# Antibody changes at the surface of ClpS

The target is ClpS from Planctomycetia, an adapter protein of the ATP-dependent Clp protease. The site combines a helical face, bearing hydrophobic and acidic side chains, with neighbouring loops.

Target sequence: MAASDSAVAEPIVRPIAKKPAPKRPPRYNVILWDDPIHTYDYVIEMMQRLFHHSAIEALKIAEEVDMKGRAVCYTTSKEVAELKRDQIQAYGSDPHSSSPNGSMSASIEPTTA

Starting antibody Fv: VH: QVQLVQSGAEVKKPGSSVKVSCKASGGTLIIYIISWVRQAPGQGLEWMGWILSFKGKTNYAQKFQGRVIITADESSNTAYMELNSLKSEDTAVYYCAKSPLLMYLGGTSIGIGGFDIWGQGTMVTVSS VL: DIVLTQTPLSLPVSLGDQASISCRSSQSLLDSNGNNRLHWYLQKPGQSPKLLIYKASNRASGVPDRFSGSGSGTDFTLKISRVEAEDLGVYFCSQSLQGPPITFGAGTKLELK

The two are predicted to dock like this:
């Protein structure tokens, strides 16, 4: 066993000091969820105001929410995604709807990539 | 702010056609419902039809069915109203107007809100 | 087609008067969401119509608070608390419950005595 000590001692001069490789921060999707209370006009305005989407991008998001029940409206860092989710959920009621129930629902999820 | 600017006044003979333009500025026409409303001299307002550009969908008042064609050109941000087989009673000011899109998520019907922006109007005079 | 009947057709006033204009619908204008699909417009001489009140009681942007709308179902009222010179013109009600066709009342001319 004496011969293995010299070889092992050199590789383990700092067995706990190895710095892990930097990891790319995970990206998060902001998800907008369908409901029967809000209009296309509401979604389009909100997407333009909160995310600076063009009218066409906002319209595509509204169509996707309508057709698929949900849409990814933005992809960003976790902290910004949390802020945007909260902004959607605080945006307020649709002035074209008489429902008192306020904002649409949003969530975040990590990207699969 | 959104504005709707219409083409200039026209004088037409009976039996001819007119095509009035309505250009949107400060906004994007594809996300609006554009209606055409006319007003004969000294009279009230008469709705003619609407277009929803991104669906390619139009609806016309029964009175104008077969005589009116409403179109939109996304690239020029302009809507058009063509009225065929003109008669003297078609003498009027023709307005374009936009309304919010009252199309609910998960719904199947298209609603029209109040007309919040109007063009300046286009006088069309039909006389022999 | 939904018929809207406005009364009076002419309303002479002095500046500072309260004015009241009625619009009665041939059928209820409540939609399935509880919205009254009734709107009010002012057309000043030589101008295009301008939206004053949407959905019976909501003032459009920039409309002074001396204008108020009320009513539900078939009977609707527009009130002006203190008439000013800029308020003179023709007032139209309109319904958007059925479109096609959208219909308008015949108009009420607000004019000086």
């Amino acid at each position: 066993m004496a011969a293995s000590d010299s070889a092992v001692a050199e590789p383990i001069v700092r067995p706990i000091a190895k710095k892990p490789a930097p990891k790319r921060p995970p990206r998060y999707n902001v998800i907008l969820w369908d409901d029967p209370i809000h209009t296309y006009d509401y979604v389009i305005e909100m997407m333009q105001r909160l995310f600076h989407h063009s009218a066409i991008e906002a319209l595509k998001i509204a169509e996707e929410v309508d057709m698929k029940g949900r849409a990814v409206c933005y992809t960003t860092s976790k902290e910004v995604a949390e802020l945007k989710r909260d902004q959607i959920q605080a945006y307020g009621s649709d002035p074209h709807s008489s429902s008192p129930n306020g904002s649409m629902s949003a969530s975040i999820e990590p990207t699969t990539a | 702010q959104v504005q709707l600017v219409q083409s200039g006044a026209e004088v037409k003979k009976p039996g001819s056609s007119v095509k009035v333009s309505c250009k949107a500025s400060g906004g994007t026409l594809i996300i609006y419902i554009i209606s055409w409303v006319r007003q004969a001299p000294g009279q009230g307002l008469e709705w003619m039809g609407w277009i929803l550009s991104f669906k390619g969908k139009t609806n016309y008042a029964q009175k104008f069915q077969g005589r009116v064609i409403i179109t939109a050109d996304e690239s020029s941000n302009t809507a058009y109203m063509e009225l065929n087989s003109l008669k003297s009673e078609d003498t009027a000011v023709y307005y374009c107007a936009k309304s919010p899109l009252l199309m609910y998520l998960g719904g199947t019907s298209i609603g029209i809100g109040g007309f919040d922006i109007w063009g300046q109007g286009t006088m069309v005079t039909v006389s022999s | 087609d939904i018929v809207l009947t406005q009364t009076p057709l002419s309303l002479p006033v002095s500046l500072g008067d309260q004015a009241s204009i009625s619009c009665r619908s041939s059928q209820s204008l409540l939609d399935s969401n509880g919205n009254n699909r009734l709107h009010w417009y002012l057309q000043k001489p030589g101008q295009s119509p301008k939206l004053l009140i949407y959905k019976a009681s909501n003032r459009a942007s920039g409309v002074p608070d001396r204008f108020s709308g009320s009513g539900s179902g078939t009977d609707f009222t527009l009130k002006i608390s203190r008439v000013e010179a800029e308020d003179l013109g023709v007032y139209f009600c309109s319904q958007s419950l059925q479109g096609p066709p959208i219909t308008f009342g015949a108009g009420t001319k607000l004019e000086l005595k």

All structures and binding outcomes here are computed, and none is measured. Numbering is sequential along each chain, not by an antibody scheme. Each mutant is built on and compared with the reference, meaning the best design so far.

## Heavy-chain p.Leu105His

The p.Leu105His mutant has weaker predicted binding than the reference. In CDR-H3, Leu105 rests against target His38, Tyr40, Val43 and Met104 and shares a backbone hydrogen bond with His38. Histidine yields no reliable pose, perhaps because its polar ring suits this largely hydrophobic spot poorly. Leucine stays.

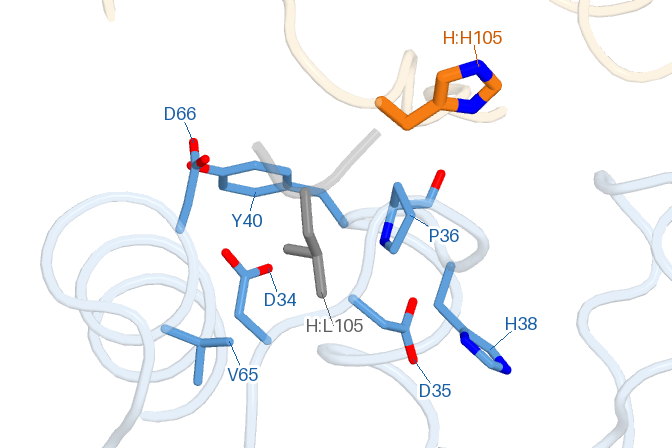
Heavy-chain p.Leu105His overlaid on the earlier pose near target His38, Tyr40 and Asp66, with the old side chain gray, the new orange and the target blue. Each close-up shows one of several predicted models, with close polar atoms joined by dashes; the text counts only contacts that most of the models share.

## Heavy-chain p.Ile31Pro, p.Phe54Trp, p.Leu101Tyr and p.Gly106Pro

Under these changes, predicted affinity drops sharply. In the reference, Ile31 of CDR-H1 meets target Ile44, Ala55 and Leu59, while Phe54 of CDR-H2 and Leu101 of CDR-H3 both touch target Tyr40. The Gly106 backbone hydrogen-bonds to target Asp66.

The mutant cannot be placed confidently and is dropped. Prolines may distort the loops and larger rings may crowd the interface, but no single cause can be isolated.

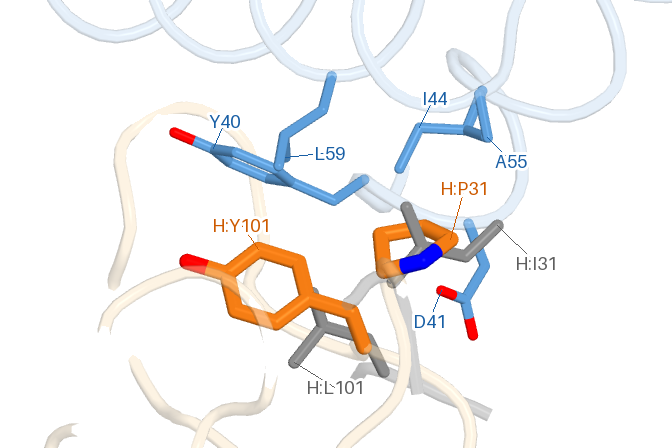
Heavy-chain p.Leu101Tyr and p.Ile31Pro with target Tyr40, Asp41, Ile44, Ala55 and Leu59.

## Heavy-chain p.Leu101Pro, p.Met103Val, p.Tyr104His and p.Gly106Tyr

Following these changes, the antibody is predicted to bind more weakly. Besides Leu101 and Gly106, they replace Met103, which pairs backbones with target Tyr40, and Tyr104, which touches target Ile37 and Thr39 and hydrogen-bonds to the His96 backbone. No dependable pose emerges, possibly because so much of CDR-H3 is altered at once. None is kept.

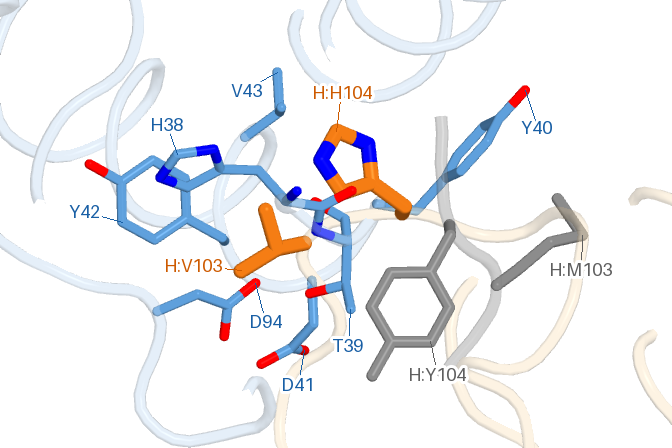
Heavy-chain p.Tyr104His and p.Met103Val overlaid on the earlier pose beside target His38, Thr39 and Tyr40.

## Heavy-chain p.Phe54Asn

With p.Phe54Asn, the modelled complex appears less stable than the reference. Phe54 lies against target Tyr40, Leu59 and Glu63, whereas the mutant's placement is uncertain. Small, polar asparagine probably cannot cover that surface as the ring does, so phenylalanine remains.

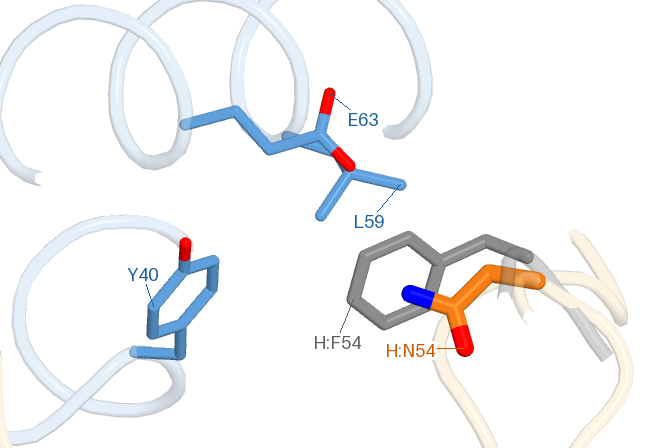
Heavy-chain p.Phe54Asn with target Tyr40, Leu59 and Glu63.

## Light-chain p.Lys55Ile

Consider p.Lys55Ile, which leaves predicted binding about the same. Lys55 in CDR-L2 hydrogen-bonds to the backbone of target Pro95 and His96, while isoleucine only grazes His96. New contacts may compensate: heavy-chain Leu102 reaches target Thr39, and light-chain Asn35 and Tyr54 reach target Ser97 and His96, respectively. The reference stands.

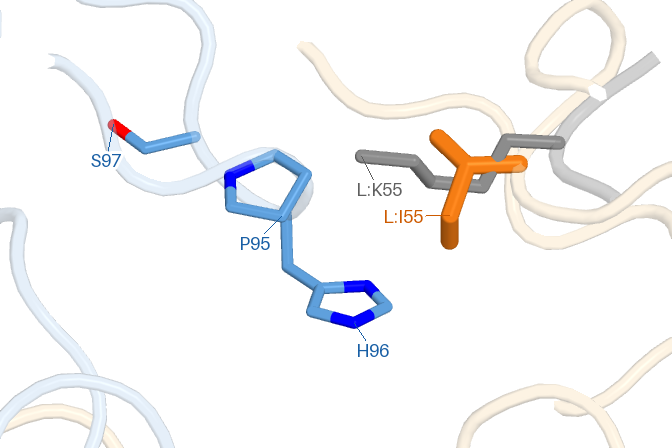
Light-chain p.Lys55Ile beside target Pro95, His96 and Ser97.

## Heavy-chain p.Leu102Arg

The p.Leu102Arg mutant is predicted to engage ClpS less strongly than the reference. Leu102 in CDR-H3 leans on target His96, and arginine gives no trustworthy pose. A long, charged side chain may be hard to accommodate here, even with target Asp41 nearby. Leucine is retained.

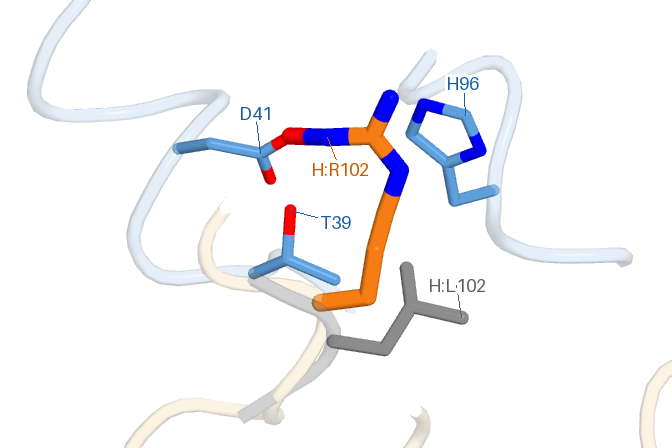
Heavy-chain p.Leu102Arg with target Thr39, Asp41 and His96.

## Heavy-chain p.Gly106Leu

For p.Gly106Leu, computed binding is weaker than the reference's. Gly106 offers its backbone to target Asp66, but with leucine the arrangement is unresolved. That close approach may depend on glycine's small size or unusual backbone freedom. The change is discarded.

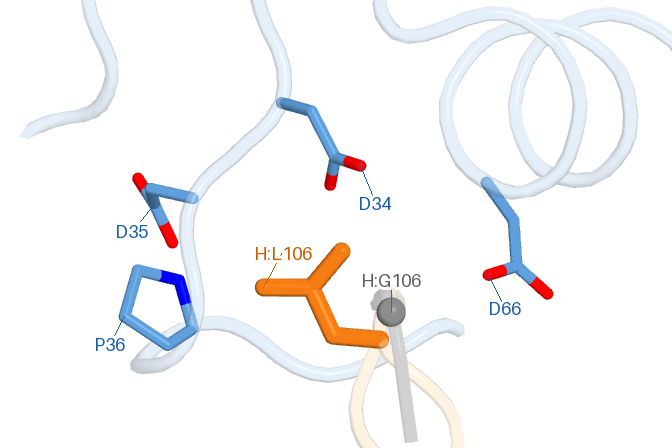
Heavy-chain p.Gly106Leu near target Asp34, Asp35, Pro36 and Asp66.

## Light-chain p.Gly34His

Under p.Gly34His, predicted affinity holds roughly steady. Glycine and histidine alike only brush target Ser98, suggesting that this CDR-L1 position lies at the rim, with room for a ring but little for it to grip. Glycine stays.

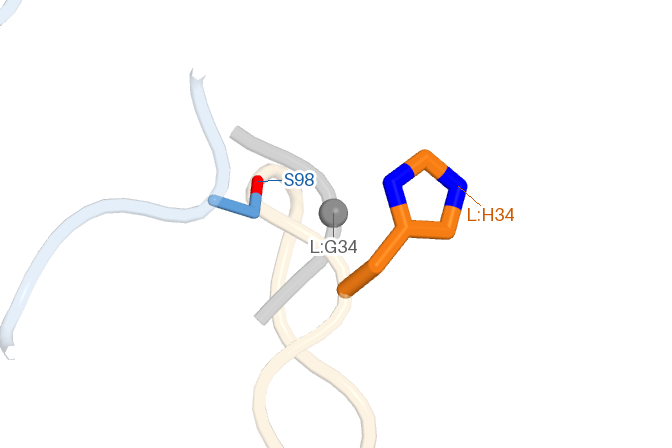
Light-chain p.Gly34His beside target Ser98.

## Heavy-chain p.Phe54Tyr and p.Gly106Ala

Following this pair, the antibody is expected to bind more weakly. The changes add only a hydroxyl at the contact with target Tyr40, Leu59 and Glu63, and a methyl beside the hydrogen bond to Asp66, yet no convincing pose results. Either site could be intolerant of extra bulk. Neither change carries forward.

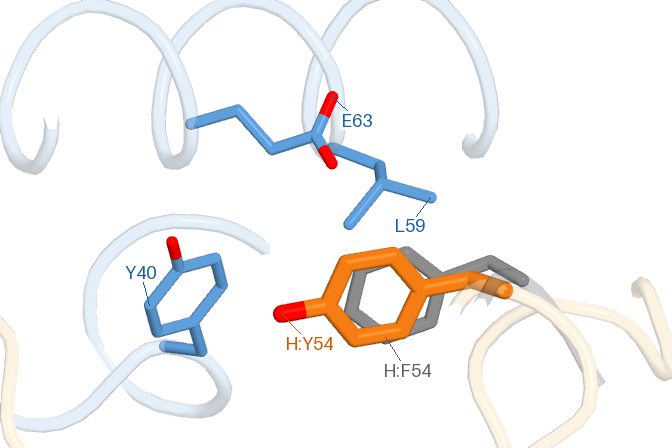
Heavy-chain p.Phe54Tyr with target Tyr40, Leu59 and Glu63.

## Heavy-chain p.Met103Ile

Carrying p.Met103Ile, the modelled complex appears more stable, and this mutant becomes the reference. Like methionine, isoleucine nestles against target Tyr40 and keeps the backbone hydrogen bond to it, so the contacts do not explain the gain. Its branched, less flexible side chain might steady the loop, although the earlier mutant with similarly branched valine, among other changes, fared worse.

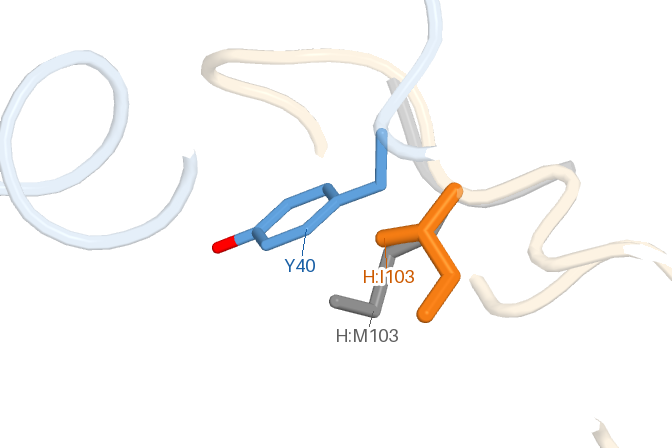
Heavy-chain p.Met103Ile against target Tyr40.

## Heavy-chain p.Leu105Phe and p.Gly114Ala, light-chain p.Asn35Ala and p.Tyr54Trp

Taken together, these changes improve predicted binding, and all enter the reference. Heavy-chain Phe105 loses leucine's backbone bond to target His38 and its contact with Met104. It still touches His38, Tyr40 and Val43, and adds Asp34, Thr39, Ala62, Val65 and Asp66. A broad nonpolar ring may fill this spot better than leucine or polar histidine.

Light-chain Trp54, a framework residue, settles against target Pro95 and His96, where tyrosine had no consistent contact. Light-chain Ala35 gives up a hydrogen bond to the target His96 backbone and merely skims Ser98. Heavy-chain position 114 makes no lasting contact either way. The added aromatic packing is a plausible explanation, but the credit cannot be divided.

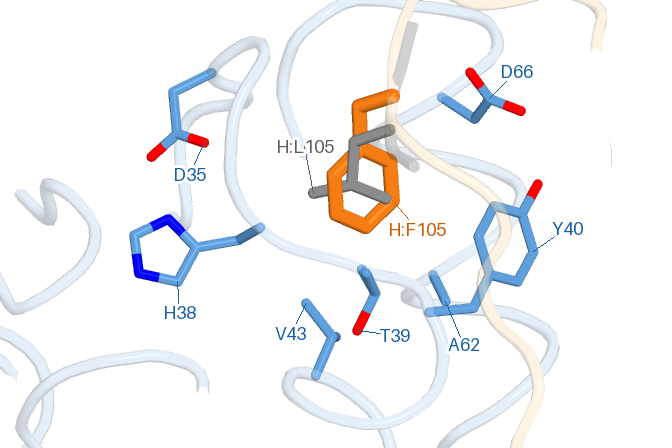
Heavy-chain p.Leu105Phe among target His38, Tyr40, Val43, Ala62 and Asp66.

## Heavy-chain p.Ile30Gln and p.Tyr104Lys

This mutant is predicted to engage ClpS more strongly and takes over as the reference. In CDR-H1, position 30 shifts its contact from target Leu59 to Ile56, which heavy-chain Thr28 now reaches too. Lys104 gives up tyrosine's packing and its hydrogen bond to target His96, only lightly touching Pro36 through Thr39 and Asp66. Its positive charge may suit the acidic surroundings, but no salt bridge is seen, and either change could be responsible.

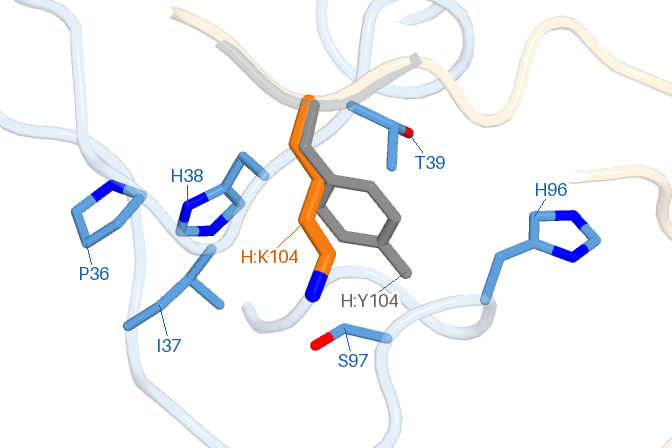
Heavy-chain p.Tyr104Lys near target Pro36, Ile37, His38, Thr39 and His96.

## Heavy-chain p.Phe54Asp, p.Pro100Ile and p.Ile103Val, light-chain p.Ala35Tyr

For this combination, predicted binding is far weaker than the reference's. Heavy-chain Phe54 and Ile103 had both touched target Tyr40, Pro100 had met target Asp41 and His96, and light-chain Ala35 had grazed target Ser98. The mutant has no well-defined pose and is set aside. Replacing a ring with a negative charge near target Glu63 is one possible cause among several.

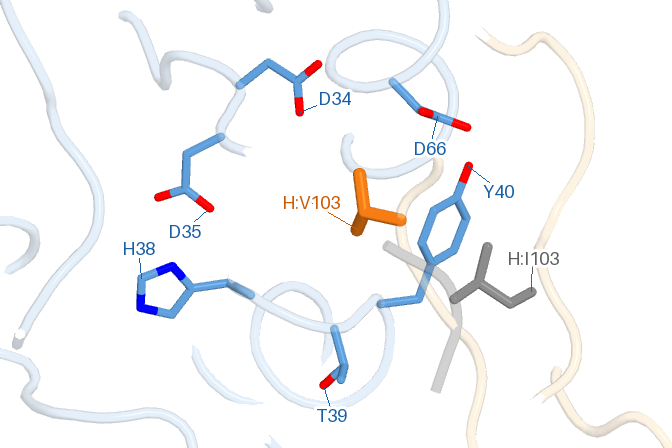
Heavy-chain p.Ile103Val with target His38, Thr39 and Tyr40.

## Heavy-chain p.Phe54Ser, p.Leu101Ala, p.Lys104Ser and p.Gly106His

Under these changes, predicted affinity falls steeply. In the reference, Phe54 and Leu101 cover target Tyr40, and Leu101 also pairs backbones with target Asp41. Lys104 makes glancing contacts, and Gly106 hydrogen-bonds to target Asp66. The mutant's position is unclear, perhaps reflecting both lost hydrophobic surface and crowding at 106. It is not adopted.

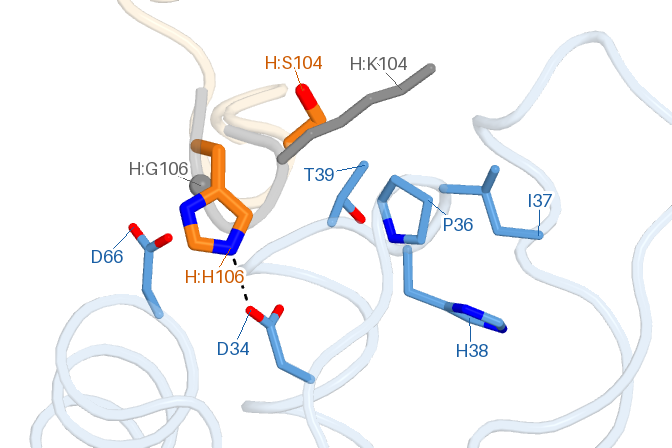
Heavy-chain p.Lys104Ser and p.Gly106His near target Asp34, Ile37, His38 and Asp66.

## The resulting design and what ClpS favors

The best design overall carries heavy-chain p.Ile30Gln, p.Met103Ile, p.Tyr104Lys, p.Leu105Phe and p.Gly114Ala, with light-chain p.Asn35Ala and p.Tyr54Trp. Its interface is confidently modelled, and its predicted binding is far better than at the start.

Final sequence: VH: QVQLVQSGAEVKKPGSSVKVSCKASGGTLQIYIISWVRQAPGQGLEWMGWILSFKGKTNYAQKFQGRVIITADESSNTAYMELNSLKSEDTAVYYCAKSPLLIKFGGTSIGIGAFDIWGQGTMVTVSS VL: DIVLTQTPLSLPVSLGDQASISCRSSQSLLDSNGANRLHWYLQKPGQSPKLLIWKASNRASGVPDRFSGSGSGTDFTLKISRVEAEDLGVYFCSQSLQGPPITFGAGTKLELK

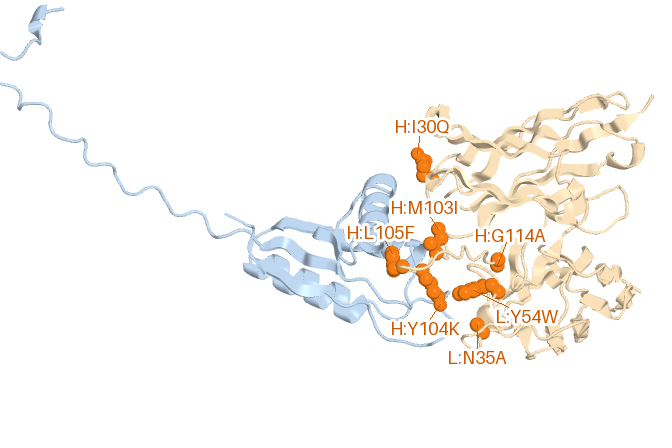
The final complex, with ClpS pale blue, the antibody pale orange and side chains that differ from the start as orange spheres.

The predictions favor hydrophobic coverage of target Tyr40 by heavy-chain Phe54, Leu101, Ile103 and Phe105, backed by main-chain hydrogen bonds to target Tyr40, Asp41 and Asp66. On one flank, heavy-chain Ile31 covers target Ile44, Ala55 and Leu59. On the other, heavy-chain Leu102 and light-chain Trp54 meet target His96. Support for heavy-chain Gln30, Lys104 and Phe105 and light-chain Trp54 comes only from combined changes, while light-chain 34 and 55 each tolerate a substitution without benefit.

In the heavy chain, the predictions argue against histidine at 105, arginine at 102, and replacing Phe54 or Gly106. Every mutant altering either of those last two fares worse, though only p.Phe54Asn and p.Gly106Leu are tested alone.